# Mutations in an antibody Fv modelled against Streptomyces thioredoxin

The binder, an antibody Fv, covered a surface of Streptomyces thioredoxin made up of the loop bearing the active-site tryptophan, an acidic loop leading into a short helix, and a further loop beyond that helix. The structures and effects on binding described here are computed estimates, presumably reasonable but never measured.

Target sequence: MSLPSTRRFSKPRSPVLVAFGATWCGPCKQMEPILEDIAATYDGKAAVVRVDIDESPNTTRKYGIKSVPTHLMFRQGQKAGAQQGVTSKDTLVNLLDPLS

Starting design: VH: QVQLTESGPGLVAPSQSLSITCTVSGFSLTDHSVHWVRQPPGKGLEWLVVIYYIGPPAYNSALKSRLSISKDNSKSQVFLKMNSLQTDDTAMYYCARLTLAHYWGQGTTLTVSS VL: DIELTQSPATLSVTPGDSVSLSCRASQSIDNSLHWYQQKSHESPRLLIKYASTLESGIPSRFSGSGSGTDFTLSINSVETEDFGMYFCQQPYNAIFTFGGGTKLEIK

Binder residues carry H: or L: for the heavy or light chain, and target residues have no prefix. Numbering is sequential along each chain. Each trial was made from, and compared with, the best design so far.

## Trial 1: H:Y52->N

H:Y52, in CDR-H2, packed against W24. Asparagine was predicted to be beneficial and was carried forward. It only grazed W24, and H:Y53 lost contact with P57, but H:H32 and H:L100 reached P57 and H:D31 packed against R61. The smaller side chain may have let the binder settle against the helix.

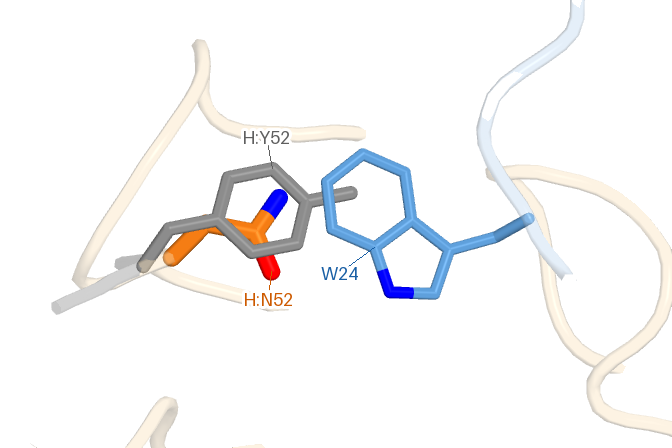
H:Y52->N beside W24, with the old side chain gray, the new one orange and the target blue. Only one of the repeated predictions is pictured each time, with dashes for its possible hydrogen bonds; the text follows the consensus of the predictions, so the two can differ.

## Trial 2: L:A94->I

L:A94, in CDR-L3, lightly touched W24. Isoleucine ranked far lower, and the complex could not be modelled with confidence. Branching next to the backbone may have been hard to accommodate here.

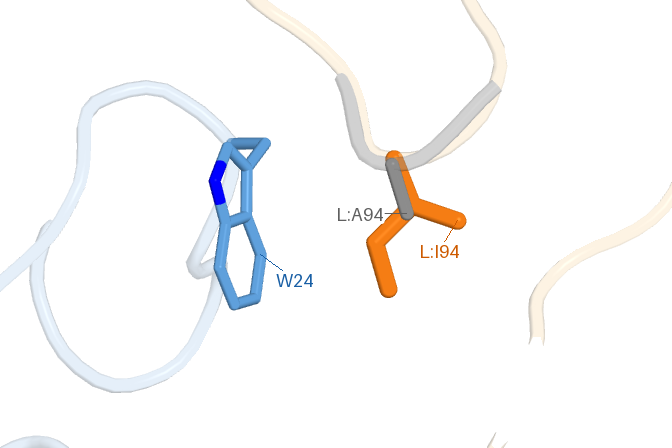
L:A94->I near W24, with the variant laid onto the earlier pose.

## Trial 3: L:P91->H

The backbone of L:P91, in CDR-L3, hydrogen-bonded to T23. The histidine variant ranked higher and became the best design so far. It kept that bond and added side-chain hydrogen bonding and packing with T23. These perhaps outweighed the loss of the L:K49 salt bridge to E55 and of packing by H:D31 on R61 and H:H32 on P57.

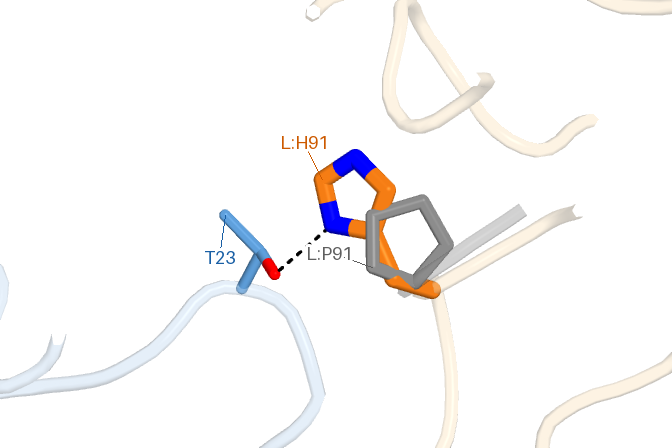
L:P91->H beside T23.

## Trial 4: H:I54->D and L:N93->T

H:I54, in CDR-H2, lay against I53, I65 and S67, while L:N93 brushed W24. Together the mutations were predicted to be strongly deleterious, and no reliable pose emerged. A carboxylate between two isoleucines is a plausible cause, although neither mutation was tested alone.

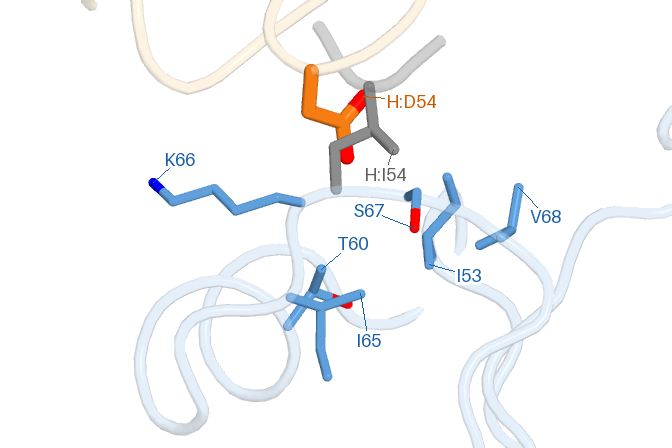
H:I54->D among I53, T60, I65, K66, S67 and V68, with the variant laid onto the earlier pose.

## Trial 5: L:Y92->R

L:Y92, in CDR-L3, packed against K29 and hydrogen-bonded to it through its backbone. Arginine ranked lower. Both interactions survived, but a positive charge now sat close to the lysine, probably causing repulsion.

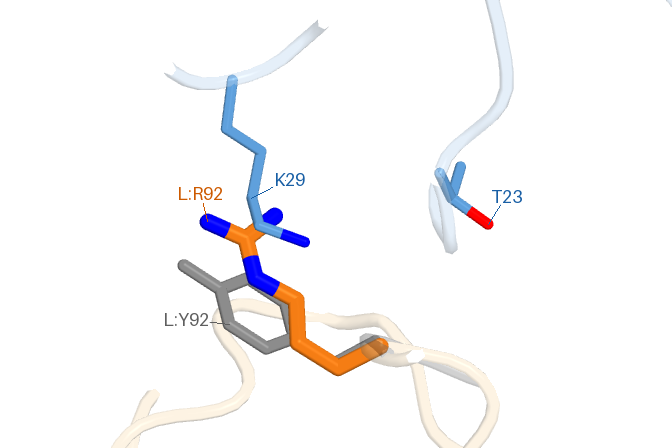
L:Y92->R near T23 and K29.

## Trial 6: L:Y92->I

The same tyrosine against K29 was replaced with isoleucine. The mutation was predicted to be strongly deleterious and left the binder's placement uncertain. A short, branched side chain may cover the lysine's long aliphatic stem less well than a flat ring does.

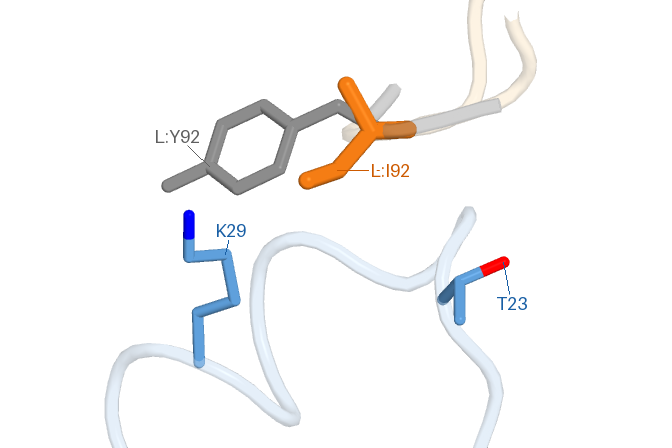
L:Y92->I near T23 and K29.

## Trial 7: L:S32->E

L:S32, in CDR-L1, made only marginal contact with T23. With glutamate, the design ranked far lower. The longer side chain packed against T23, which does not by itself explain the drop.

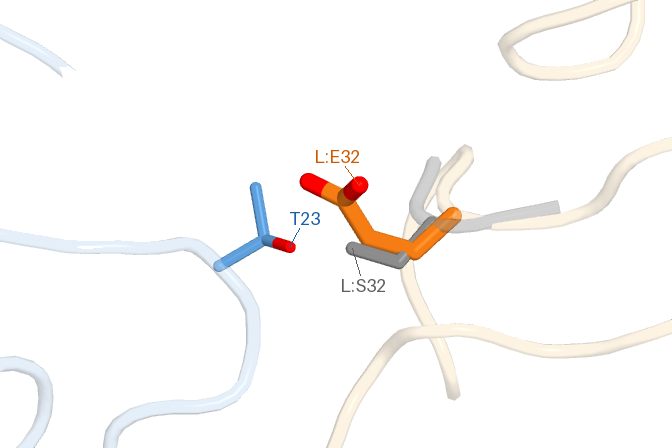
L:S32->E beside T23.

## Trial 8: H:Y53->N

H:Y53, in CDR-H2, packed against I53 and hydrogen-bonded to its backbone. Asparagine was predicted to be highly deleterious, yielding no dependable model of the complex. Although it can form hydrogen bonds, it probably lacked the necessary reach and packing surface.

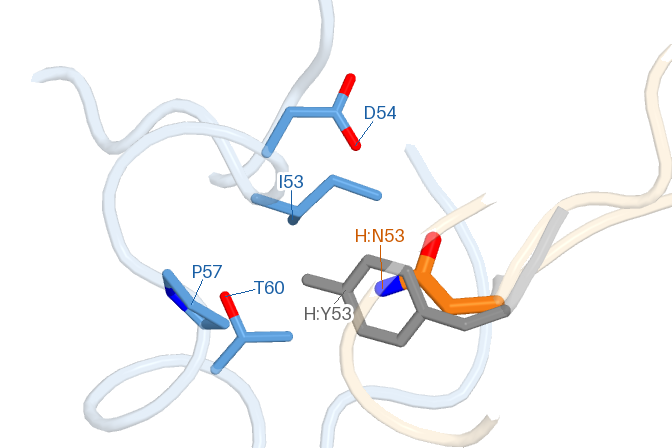
H:Y53->N near I53, D54, P57 and T60.

## Trial 9: H:Y53->M

Methionine was next placed at this contact with I53. It ranked far below tyrosine, again without a trustworthy pose. A flexible hydrophobic chain, with neither ring nor hydroxyl, was apparently insufficient.

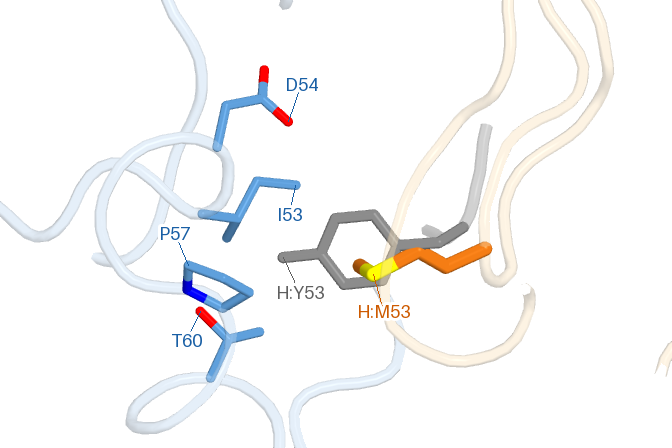
H:Y53->M near I53, D54, P57 and T60, with the variant laid onto the earlier pose.

## Trial 10: H:L100->H

H:L100, in CDR-H3, rested on E55 and P57. Histidine was predicted to be deleterious. It retained E55 but lost P57, and H:N52 lost its packing on W24, although H:D31 and H:H32 regained theirs on R61 and P57. Leucine probably suited the nonpolar proline ring better.

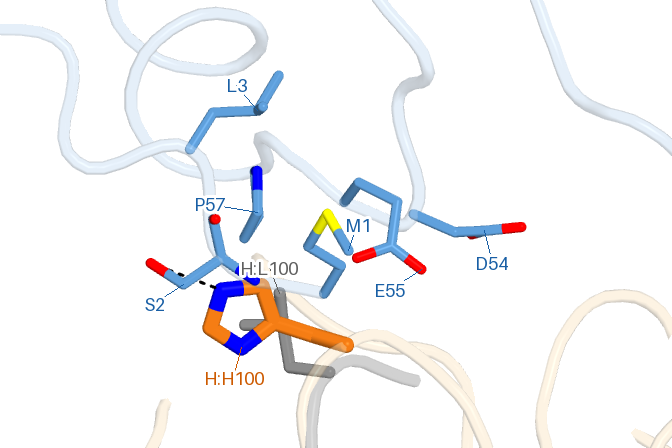
H:L100->H near M1, S2, L3, D54, E55 and P57.

## Trial 11: H:N52->H and L:Y92->H

H:N52 by now packed against W24, and L:Y92 held K29 through packing and a backbone hydrogen bond. The double mutant ranked higher, and both mutations were carried forward. Each histidine preserved its predecessor's contacts. Compact rings may fit both sites well, but the contacts did not explain the gain or show which mutation supplied it.

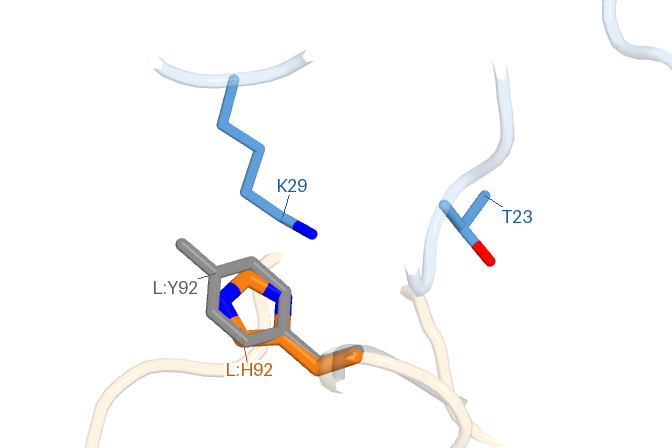
L:Y92->H near T23 and K29.

## Trial 12: H:I54->T

H:I54 still nestled against I53, I65 and S67. Threonine was predicted to be strongly deleterious. It made no stable target contact, the binder shifted, and H:Y53 came away from I53 and P57. As the aspartate variant had hinted, this patch seemed to need a substantial nonpolar side chain.

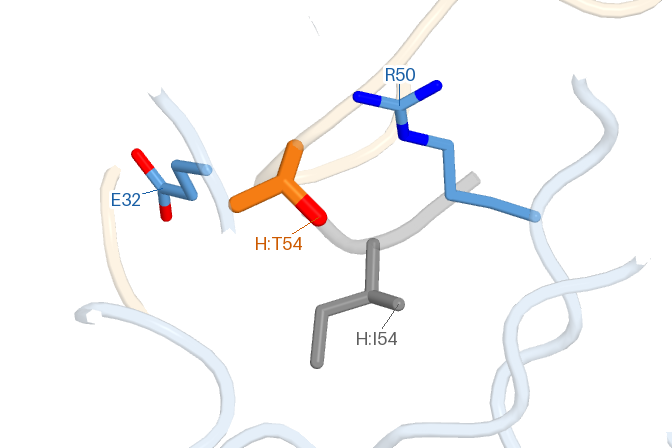
H:I54->T with E32 and R50, showing the old binder laid onto the new pose.

## Trial 13: L:Y50->F

L:Y50, in CDR-L2, packed against E55 and hydrogen-bonded to it. Removing its hydroxyl was predicted to be neutral, and tyrosine was retained. Phenylalanine kept the packing, while H:I54 gained contact with V68. The lost hydrogen bond apparently contributed little overall.

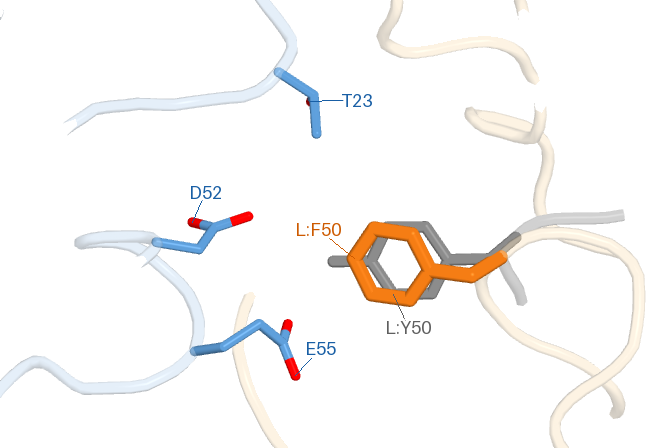
L:Y50->F near T23, D52 and E55.

## Trial 14: H:Y53->F

H:Y53 hydrogen-bonded to the I53 backbone and packed against I53 and P57. Phenylalanine ranked far lower. Its ring still met I53 but traded P57 for T60, and the hydrogen bond disappeared. Taken with the asparagine and methionine results, this suggested that the site needed a hydroxyl held at the end of a ring.

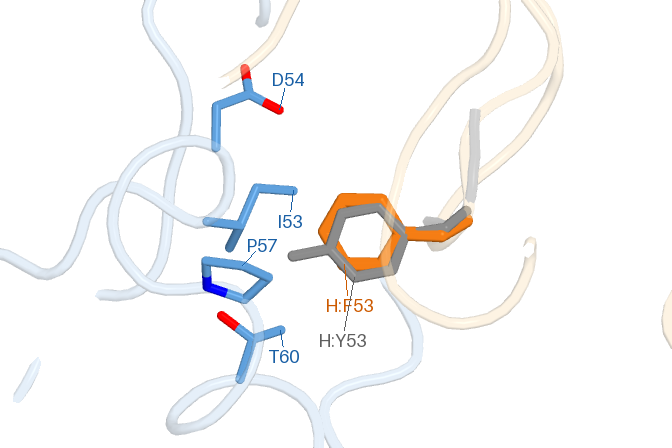
H:Y53->F near I53, D54, P57 and T60.

## Trial 15: L:A94->Y

L:A94 now formed a backbone-to-backbone hydrogen bond with W24. Tyrosine left the ranking about the same and was not kept. It packed against W24 and C25 but lost the hydrogen bond, perhaps an even exchange. Bulk alone therefore seemed unlikely to explain the isoleucine result, although that came from an earlier design.

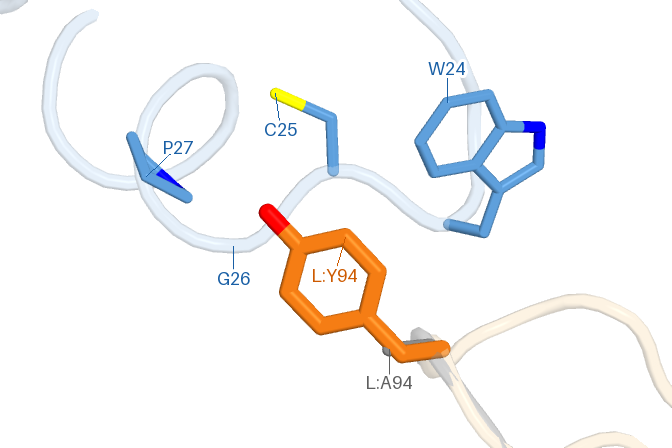
L:A94->Y near W24, C25, G26 and P27.

## Trial 16: H:H52->Y

H:H52, which lay against W24, was returned to the starting tyrosine. This was predicted to be strongly deleterious. Tyrosine still packed against W24, but H:Y53 lost P57. The larger rigid ring may have disturbed the seating of CDR-H2, although the starting design had accommodated both contacts.

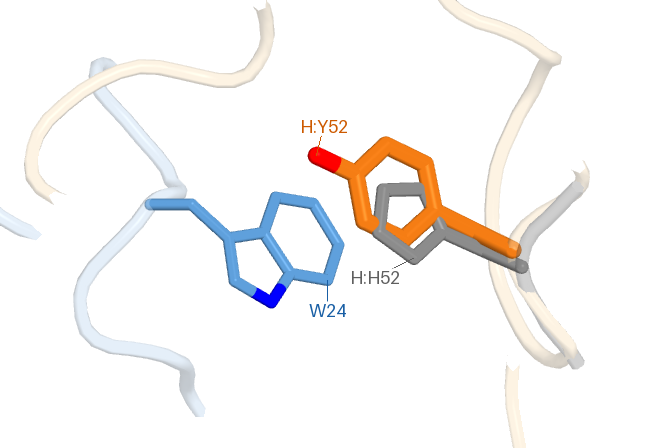
H:H52->Y beside W24.

## Trial 17: H:H52->R

The same histidine against W24 was changed to arginine. The predicted effect was neutral, so histidine stayed. Arginine also packed against W24, and its flexibility may have allowed a fit that tyrosine could not achieve.

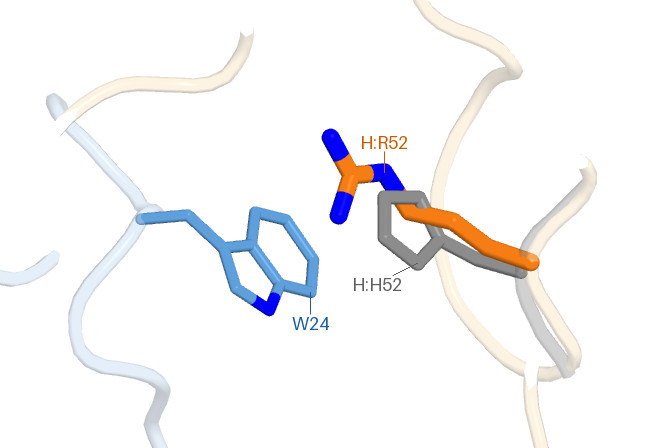
H:H52->R beside W24.

## Trial 18: L:H91->P

L:H91, which engaged T23 through both backbone and side chain, was returned to proline. The variant ranked about the same and was not adopted. Proline kept the backbone bond to T23 and added one with W24. Elsewhere, H:I54 reached V68, H:L100 formed a backbone hydrogen bond with D54, and the L:K49 salt bridge to E55 returned. These gains may have offset the lost side-chain contacts, so histidine's earlier advantage appeared to depend on context.

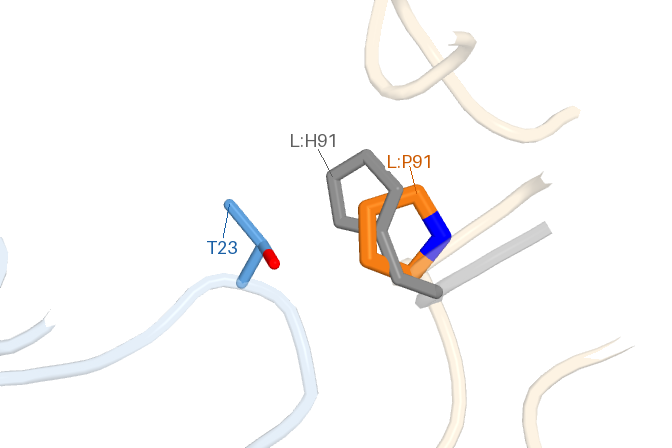
L:H91->P beside T23.

## The best design

The design from trial 11 was best overall. It differed from the start by H:Y52->H, L:P91->H and L:Y92->H, ranked far higher, and had a confidently predicted interface.

Final design: VH: QVQLTESGPGLVAPSQSLSITCTVSGFSLTDHSVHWVRQPPGKGLEWLVVIHYIGPPAYNSALKSRLSISKDNSKSQVFLKMNSLQTDDTAMYYCARLTLAHYWGQGTTLTVSS VL: DIELTQSPATLSVTPGDSVSLSCRASQSIDNSLHWYQQKSHESPRLLIKYASTLESGIPSRFSGSGSGTDFTLSINSVETEDFGMYFCQQHHNAIFTFGGGTKLEIK

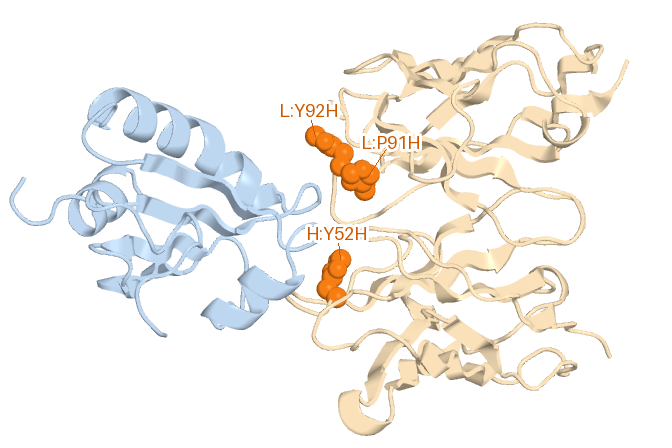
The final complex, with the target pale blue, the binder pale orange and side chains that differ from the start as orange spheres.

## What the target wants from a binder

The predictions favored a CDR-H2 anchor with tyrosine at H:53, bonded to the I53 backbone, and isoleucine at H:54 against I53, I65 and S67. Leucine was preferred to histidine at H:100, over E55 and P57. The H:D31 salt bridge to R61 and the packing of H:T99 on D54 and L:F96 on W24 also supported the modelled interface, but went untested.

Around W24 and K29, the predictions favored histidine or arginine at H:52 and histidine or tyrosine at L:92. There was latitude in the best design for histidine or proline at L:91, alanine or tyrosine at L:94, and tyrosine or phenylalanine at L:50.

The choices predicted to be worth avoiding were loss of the H:Y53 hydroxyl, small polar residues at H:54, tyrosine at H:52, arginine facing K29, isoleucine at L:92 or L:94, and glutamate at L:32.